# Side-chain replacements in an antibody Fv against a Frankia cupin

The target was a cupin type-2 domain-containing protein from Frankia, possibly a single domain of it. All structures and binding effects here were computed, and none was measured experimentally.

Target: MALRRVVTGAGPDGAGIFVQDGPAPHVITNDSRPGLEVSYLWSTEEPPSVPGSGAESTRLDQEPVPPAGGTRLISVTYPPGFGLREPAARPPADVDDAAAAPFDDSLLHTTETVDYGVVLRGEICIVLAGGAERALAAGDVLVHNGAAHGWRNRRDEPAVVLYVIVGGRAVGH

Starting design: VH: QVQLQESGPGLVAPSQSLSITCTVSGFPLSKRSINWVRQPPGKGLEWLGMILFFGREDYNSALKSRLSISKDNSKSQVFLKMNSLHTDDTARYYCARNGTTTLLYWGQGTTLTVSS VL: DIVLTQSPASLSASVGETVTITCRASGNIFFVLAWYQQKQGKSPQLLVYYAKWLEDGVPSRFSGSGSGTQYSLKINSLQPDDFGSYYCQHMSSSSVTFGGGTKLEIK

Predicted complex (target, then binder):
């Protein structure tokens, strides 16, 4: 389900205007995981200048994980059974899903980010490296501080999660 | 038509550095990720590293200190550099383009011999 | 990092026989496993991706199966052209791993 995105910006005289109102233009799919969708809603590579123009900030070819101090605002749709079952249909053989790979959390991953998540629809489980997990339902909030994790949709309905991903720095050891 | 072709020095002395070029055609490097794989004579395949289409590099952890992968999208070239060569680095070196969780298109490979 | 253990390391079989090659992963890889054939002097060629799906042009006598940590490649009714080496492979978001390989020799 496409989210409605409303973007504001500063017009020529400095007054606020609505720059865009509708679906976001860039959606990442993973064809080996039918039904997994990542919608790019906004992106920053560094602290933004404010007020901004509201010019489209997202690109399909951008780095999916933000640099330190950058952000990504995204929504992820996890299909029923995500992370539990093999694909029911033949995936296309010649797809480079590297843009979606950080969001295909069927395997445990780490990122140099802090993620704020809100479940918009359905239920999703977060799984940690030791096997501990928690189910999150619509309205629940996640704060994830960079440890290895994975996702499972144990329900027969899609789950939709809104994330704000904040680029961090790995603590040197 | 997708094609990959490796070119390298062929013979290199121990302790020197290797530089191999993968020249690609039939697709833009800004949209496809490239891997480097080697195969010593009579032995199996060993993944060396990759450069993803958006520029991130990932390496075989055992070799990371000696490897560097870079690319030039405008020239359709990917570069593998390896320092401090040993005779054990004698192998056929391939570049390969991703398919769906796979290495779908391979070059013919180029042989590197490390010998005094 | 996932480690793939492939067996047997070598195998001899006659034309017309059925053989099975196995690949065991050190952790759950959720069907993200490919099989390659490499003929002498040639580059590897993809046979199977995502555990069981045949690449275009691969004969139906090849089949992949498995789940979790255990995967197999089966070759029914071996043909002379099937001898060579076989490799399994897993890809994560940041790495690629190959099994040690299986040399298949036709008697």
């Amino acid at each position: 389900m496409a989210l409605r995105r409303v973007v504001t910006g500063a017009g020529p005289d400095g007054a606020g205007i609505f720059v865009q109102d509708g679906p976001a233009p860039h959606v990442i799919t993973n064809d080996s995981r039918p039904g997994l969708e990542v919608s790019y809603l906004w992106s920053t590579e560094e602290p933004p200048s404010v007020p901004g123009s509201g010019a489209e900030s997202t690109r399909l070819d951008q780095e999916p994980v933000p640099p330190a101090g950058g952000t990504r605002l995204i929504s992820v749709t996890y299909p029923p059974g995500f992370g539990l079952r093999e694909p029911a249909a033949r995936p296309p053989a010649d797809v480079d899903d590297a843009a979606a790979a950080p969001f295909d959390d069927s395997l445990l991953h780490t990122t140099e980010t802090v993620d704020y998540g809100v479940v918009l629809r359905g239920e999703i489980c977060i799984v940690l490296a030791g096997g501990a997990e928690r189910a999150l339902a619509a309205g629940d909030v996640l704060v994830h501080n960079g440890a290895a994790h994975g996702w499972r949709n144990r329900r027969d309905e899609p789950a939709v999660v809104l994330y704000v991903i904040v680029g961090g720095r790995a603590v040197g050891h | 038509q997708v094609q990959l072709q490796e070119s390298g020095p062929g013979l290199v002395a121990p302790s020197q550095s290797l530089s191999i070029t993968c020249t690609v055609s039939g697709f833009p490097l800004s949209k496809r990720s490239i891997n480097w794989v080697r195969q010593p004579p009579g032995k199996g395949l060993e993944w060396l590293g990759m450069i993803l289409f958006f520029g991130r590099e990932d390496y075989n952890s055992a070799l990371k200190s000696r490897l560097s992968i870079s690319k030039d999208n405008s020239k359709s070239q990917v570069f593998l550099k390896m320092n401090s060569l040993h005779t054990d680095d004698t192998a056929r070196y391939y570049c390969a383009r991703n398919g769906t969780t796979t290495l779908l298109y391979w070059g013919q490979g180029t042989t590197l011999t490390v010998s005094s | 990092d996932i480690v793939l253990t492939q067996s047997p390391a070598s195998l001899s079989a006659s034309v017309g026989e059925t053989v099975t090659i196995t690949c065991r992963a050190s952790g759950n890889i959720f069907f993200v496993l490919a099989w390659y054939q490499q003929k002498q002097g040639k580059s590897p060629q993809l046979l199977v991706y995502y555990a069981k799906w045949l690449e275009d042009g691969v004969p139906s006598r090849f089949s992949g199966s498995g789940s979790g940590t255990q995967y197999s490649l089966k070759i029914n009714s071996l043909q002379p052209d099937d001898f060579g080496s076989y490799y399994c492979q897993h890809m994560s978001s940041s790495s690629v791993t190959f099994g040690g390989g299986t040399k298949l020799e036709i008697k």

Numbering is sequential along each chain. Binder residues are marked VH or VL, and unmarked residues are the target's.

The starting design sat mainly along a target loop running from Glu86 to Ala99. VH Arg32 and Arg97 formed salt bridges with Asp94, while VH Phe53 and Phe54 covered Ala98. VL Tyr49 and Trp53 lay against the proline-rich stretch around Pro91, and VL Lys52 and Asp56 paired with Glu86 and Arg90, respectively. This was the first working design, the one against which replacements were judged.

## VH G99W and VL Y50A

VH Gly99 had only grazed Ala93, Asp94 and Val95. VL Tyr50 had hydrogen-bonded to Arg33 and rested against Pro87 and Pro91. The design ranked far worse and could not be placed reliably. Tryptophan may have crowded the loop, or alanine may have left the prolines uncovered.

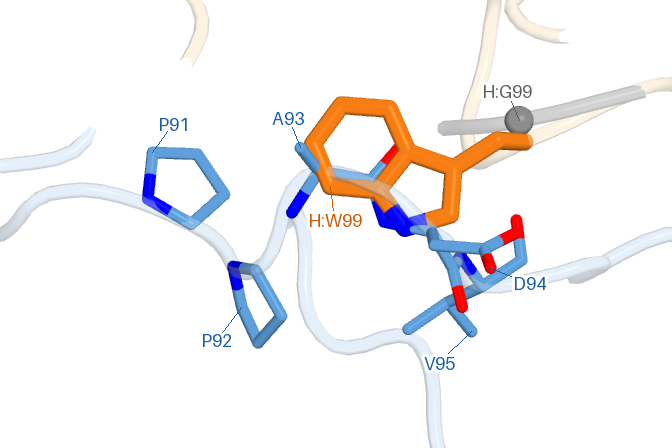
VH G99W overlaid on the earlier pose near Pro91–Val95, with the old side chain gray, the new one orange and target residues blue. The close-ups each come from a single predicted structure, whose polar contacts are dashed; some don't hold up in repeat predictions, and the text doesn't count them.

## VH T102A and VL Y49G

VH Thr102 had no lasting contact, whereas the framework residue VL Tyr49 hydrogen-bonded to Arg90 and the Pro91 backbone and covered Pro91–Ala93. The pair scored below the working design, with an uncertain pose. Losing the tyrosine seemed the likelier cause.

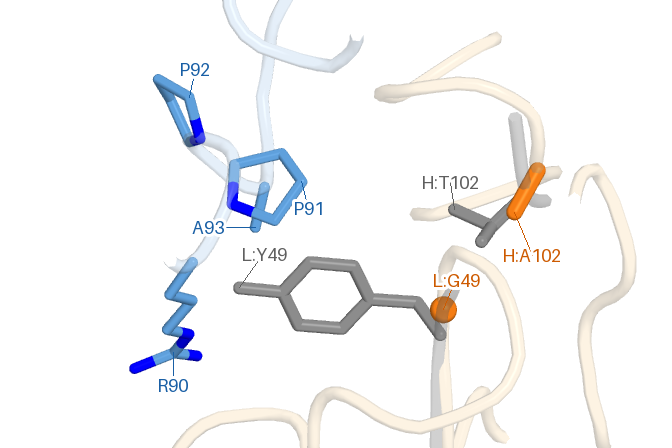
VL Y49G and VH T102A, shown with Arg90–Ala93.

## VH T100Q and T101K

VH Thr100 had hydrogen-bonded to the backbone of Pro92, Ala93 and Val95, and VH Thr101 had no steady partner. Together the replacements were predicted to be beneficial, and both were carried forward. VH Gln100 kept the backbone-to-backbone bonds with Ala93 and Val95 and reached Ser32, while VH Lys101 formed a salt bridge with Asp97. Either longer side chain could have supplied the gain.

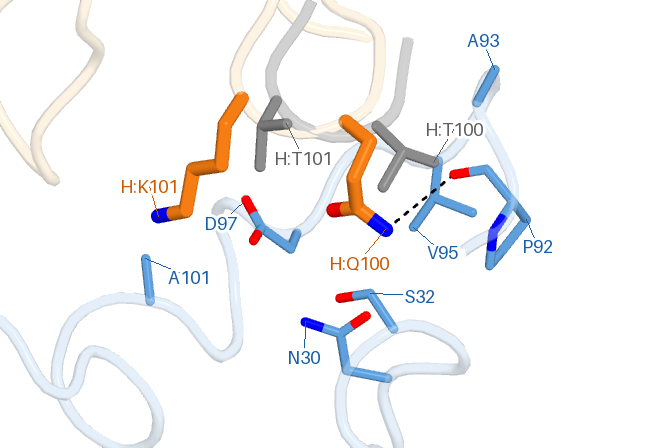
VH T100Q and T101K among target residues including Ser32, Ala93, Val95 and Asp97.

## VH N98R

VH Asn98 had made marginal contact with Asp94 and Asp96. This design ranked better and became the working design. VH Arg98 lay along Asp96–Ala98 and formed salt bridges with Asp96 and Asp97. A long, positive side chain probably suited this acidic stretch.

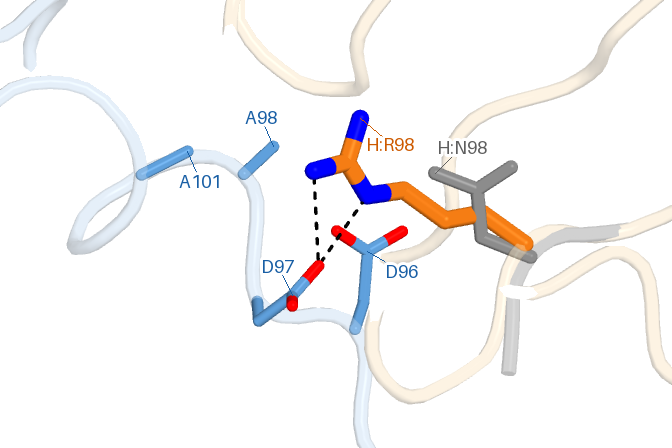
VH N98R beside Asp96, Asp97 and Ala98.

## VH F53G and VL Y49N

VH Phe53 had contacted Asp61, Asp96, Ala98 and Ala99, and VL Tyr49 still held Arg90, Pro91 and Ala93. The variant was predicted to bind much more weakly. Neither new residue kept a stable contact, suggesting that one or both rings provided important surface.

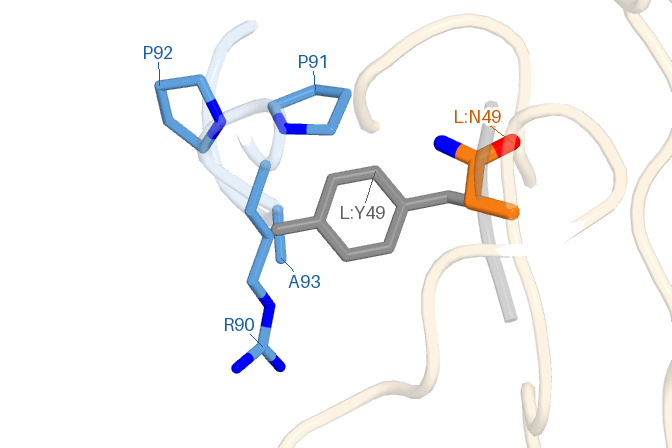
VL Y49N near Arg90–Ala93.

## VH R32E and R56N

VH Arg32 had formed salt bridges with Asp94 and Asp96, and VH Arg56 had leaned on Glu63. This combination scored far below the working design and gave no dependable pose. Glutamate may have been repelled by the aspartates, although its effect was not isolated.

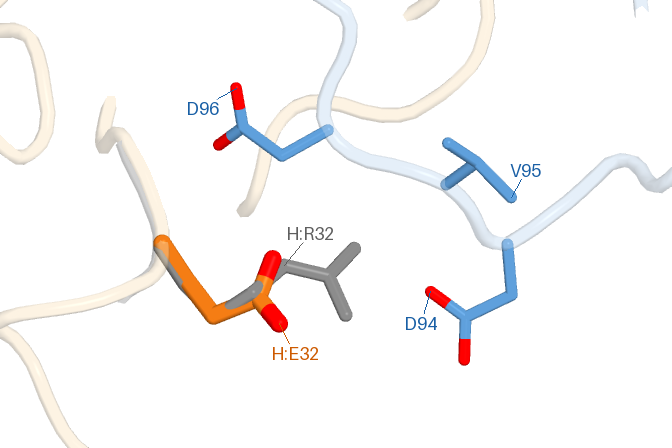
VH R32E overlaid on the earlier pose beside Asp94–Asp96.

## VH R32F

The same arginine, paired with Asp94 and Asp96, became phenylalanine. The replacement was predicted to be neutral and was not kept. The ring lay against Asp96, and VH Tyr105 gained a hydrogen bond to Asp94. Positive charge therefore seemed dispensable here, which favored repulsion over lost salt bridges as an explanation for the preceding design.

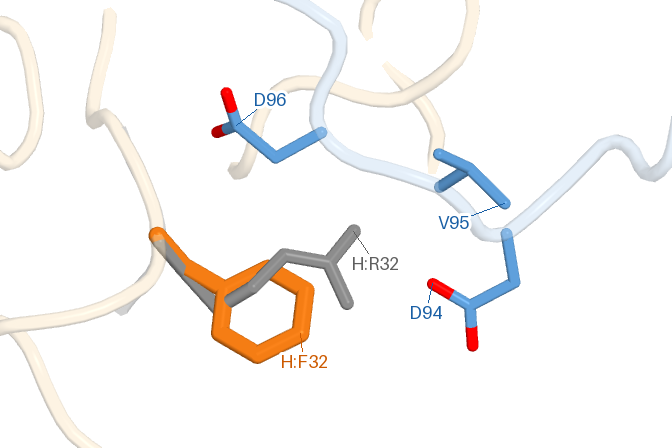
VH R32F beside Asp94–Asp96.

## VH F53Y and VL Y50L

VH Phe53 had spanned Asp61, Asp96, Ala98 and Ala99. VL Tyr50 now hydrogen-bonded to Ser32 and covered Pro87 and Pro91. The design ranked worse. VH Tyr53 lost Asp61 and Ala99, while VL Leu50 lost Pro87 and the hydrogen bond, so either may have fitted less closely.

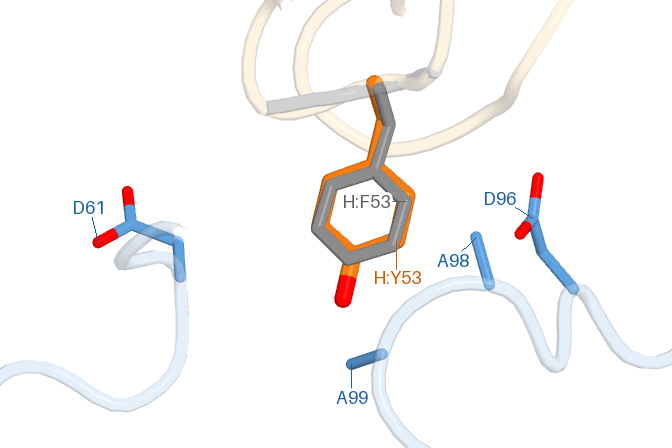
VH F53Y with Asp61, Asp96, Ala98 and Ala99.

## VH R98A

VH Arg98 had bridged Asp96 and Asp97 and touched Ala98. Shortening it was predicted to be deleterious. Alanine merely brushed Asp96, and VH Lys101 lost its backbone bond to Asp97, supporting the value of arginine's reach and charge.

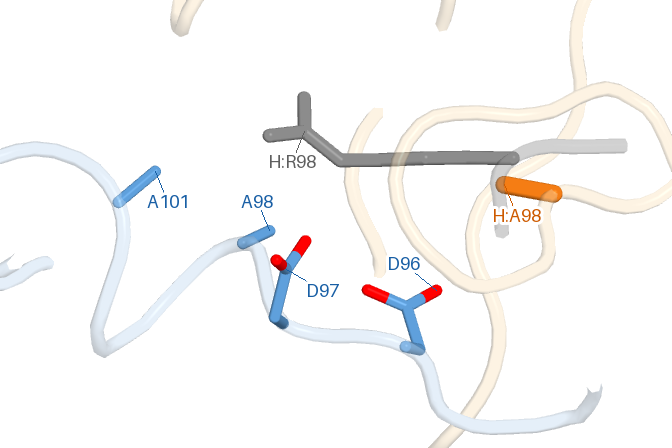
VH R98A near Asp96, Asp97 and Ala98.

## VL E55F

VL Glu55 had sat at the fringe of Arg90 and Ala93. The design ranked about level and was set aside. Phenylalanine met Ala93, but VH Leu104 lost that same residue and VL His90 lost Leu107, perhaps cancelling any gain.

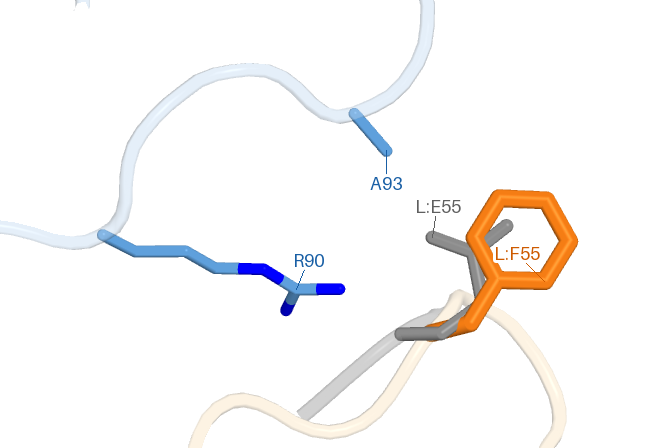
VL E55F with Arg90 and Ala93.

## VH F54Y and L104F

VH Phe54 had covered Gln62–Pro64 and Ala98, and VH Leu104 had touched Ala93 and Asp94. Weaker binding was predicted for the pair. VH Phe104 kept its partners, but VH Tyr54 had no steady contact and its neighbors lost Asp61 and Glu63. Either replacement could have shifted that edge of the interface.

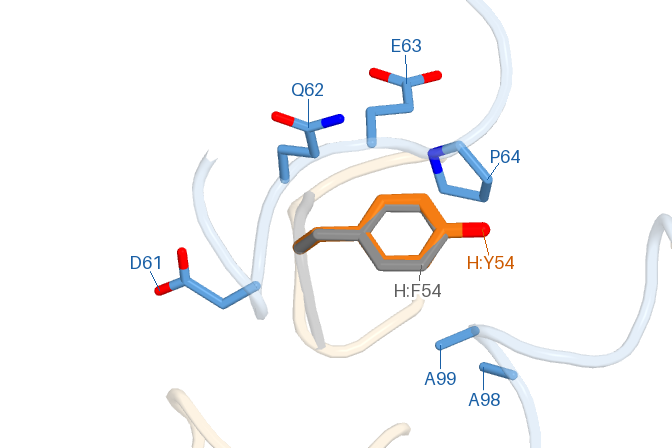
VH F54Y near Asp61–Pro64, Ala98 and Ala99.

## VH F54P and L104Y

Again the replaced residues were VH Phe54, over Gln62–Pro64 and Ala98, and VH Leu104, against Ala93 and Asp94. This design ranked far worse. VH Pro54 reached only Asp61, while VH Tyr104 retained the leucine's contacts. Proline may have sacrificed coverage and altered the backbone, though added bulk at VH 104 could also have contributed.

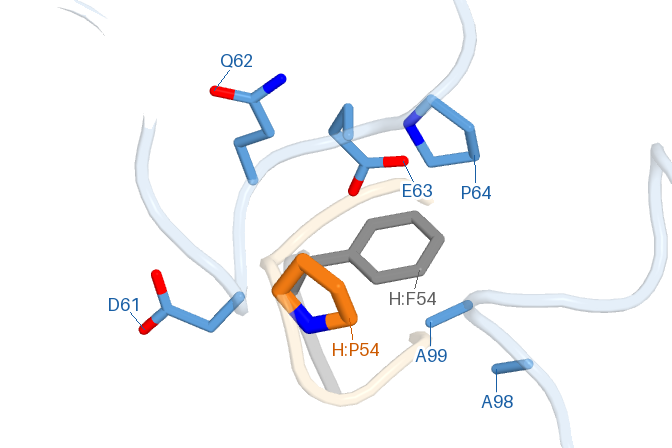
VH F54P near Asp61–Pro64, Ala98 and Ala99.

## VH R56N and VL F30M

VH Arg56 had touched Glu63, and VL Phe30 had nestled against Gly83, Ser106, Leu107 and Arg152. The result scored below the working design. VH Asn56 hydrogen-bonded to Glu63, while VL Met30 gained Leu84 but lost Ser106 and Arg152. The missing ring or the missing positive charge could explain the decline.

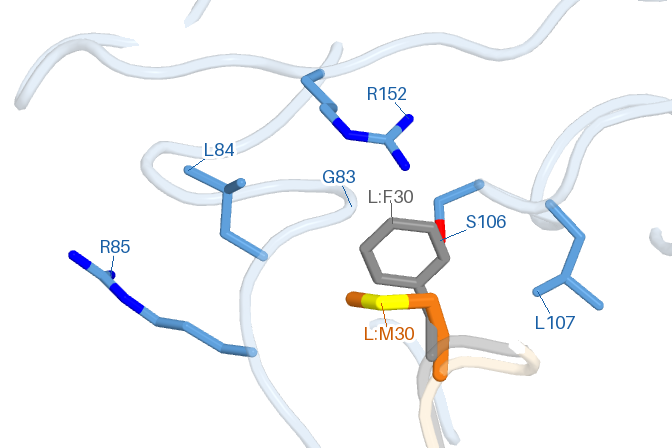
VL F30M with target residues including Gly83, Leu84, Ser106, Leu107 and Arg152.

## VH F54Y

VH Phe54, the ring over Gln62–Pro64 and Ala98, was now replaced alone. Predicted binding was essentially unchanged, and the working design stayed. Tyrosine preserved those contacts and added a hydrogen bond to the Ala98 backbone. The earlier decline with VH L104F therefore probably came from that replacement or from the combination.

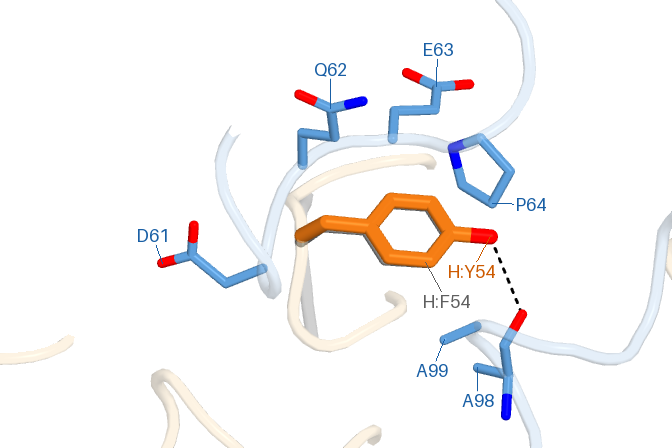
VH F54Y with Asp61–Pro64, Ala98 and Ala99.

## VH R98L and VL L54I

VH Arg98 had paired with Asp96 and Asp97, and VL Leu54 had bonded to Arg90 through its backbone. The pair was predicted to be deleterious. VL Ile54 kept that bond, but VH Leu98 touched only Asp97. As with alanine, the lost salt bridges were the likely cost.

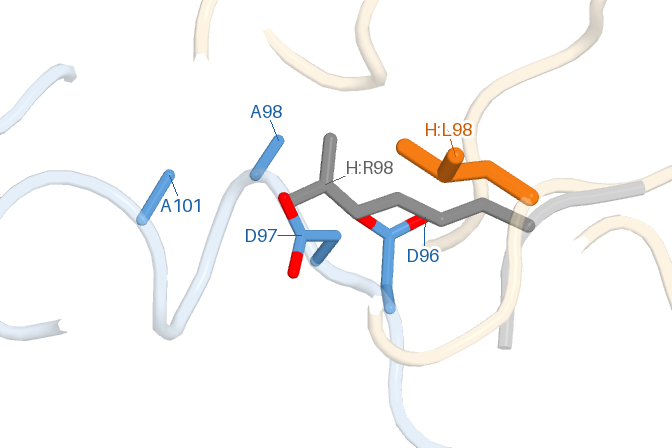
VH R98L beside Asp96, Asp97 and Ala98.

## VL F31L and L54Y

VL Phe31 had rested against Arg85 and Glu86, while the backbone of VL Leu54 held Arg90. The design ranked worse. VL Tyr54 preserved the backbone bond and VL Leu31 lost Arg85, tentatively pointing to the smaller side chain at VL 31.

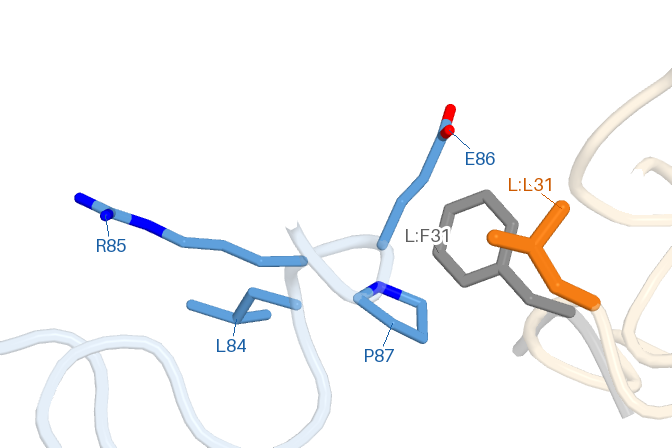
VL F31L beside Leu84–Pro87.

## VH K101Y and VL Y50F

VH Lys101 had formed salt bridges with Asp97 and Asp104. VL Tyr50 had hydrogen-bonded to Ser32 and covered Pro87 and Pro91. This design was predicted to bind much more tightly, and both replacements were kept. VH Tyr101 hydrogen-bonded to Asn30 and Asp104, lay against Ser32 and Asp97, and retained the backbone bond to Asp97. VL Phe50 gave up its hydrogen bond but kept the prolines and added Arg33. Closer packing around Asn30–Arg33 may have outweighed the lost salt bridges, though neither replacement was tested alone.

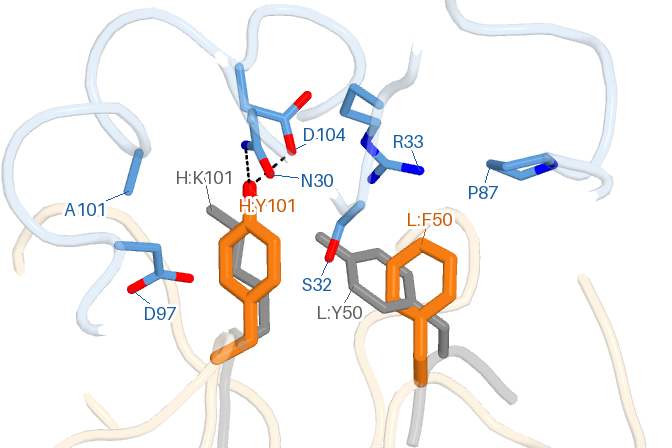
VH K101Y and VL Y50F with target residues including Asn30, Ser32, Arg33, Pro87, Asp97 and Asp104.

## The final design and the target's preferences

The best design carried VH N98R, T100Q and T101Y with VL Y50F. It ranked far better than the start, with a confidently modelled interface.

Final design: VH: QVQLQESGPGLVAPSQSLSITCTVSGFPLSKRSINWVRQPPGKGLEWLGMILFFGREDYNSALKSRLSISKDNSKSQVFLKMNSLHTDDTARYYCARRGQYTLLYWGQGTTLTVSS VL: DIVLTQSPASLSASVGETVTITCRASGNIFFVLAWYQQKQGKSPQLLVYFAKWLEDGVPSRFSGSGSGTQYSLKINSLQPDDFGSYYCQHMSSSSVTFGGGTKLEIK

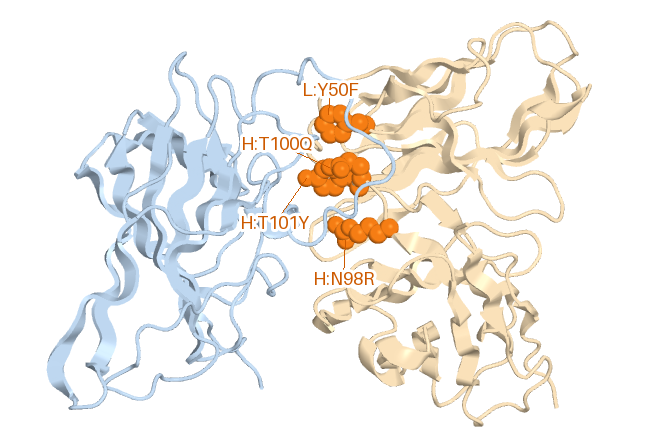
The final complex, with the target pale blue, the binder pale orange and side chains differing from the start as orange spheres.

The predictions favored a binder that gripped the Glu86–Ala99 loop and also reached Asn30–Arg33. The clearest single preference was arginine at VH 98, facing Asp96 and Asp97. Beside it, VH Gln100 combined backbone bonds to the loop with polar reach toward Asn30 and Ser32, and VH Tyr101 offered both a ring and a hydroxyl. Arg90 was held by VL Tyr49, VL Asp56 and the backbone of VL 54.

Mostly on the evidence of paired replacements, the predictions also favored aromatic side chains at VL 49 and 50 over the prolines, at VH 53 and 54 around Ala98, and at VL 30 and 31. VH 54 accepted phenylalanine or tyrosine, and VH 32 accepted arginine or phenylalanine. They argued against shrinking the rings or removing VH Arg98 and, less certainly, against negative charge at VH 32 or added bulk at VH 99 and 104.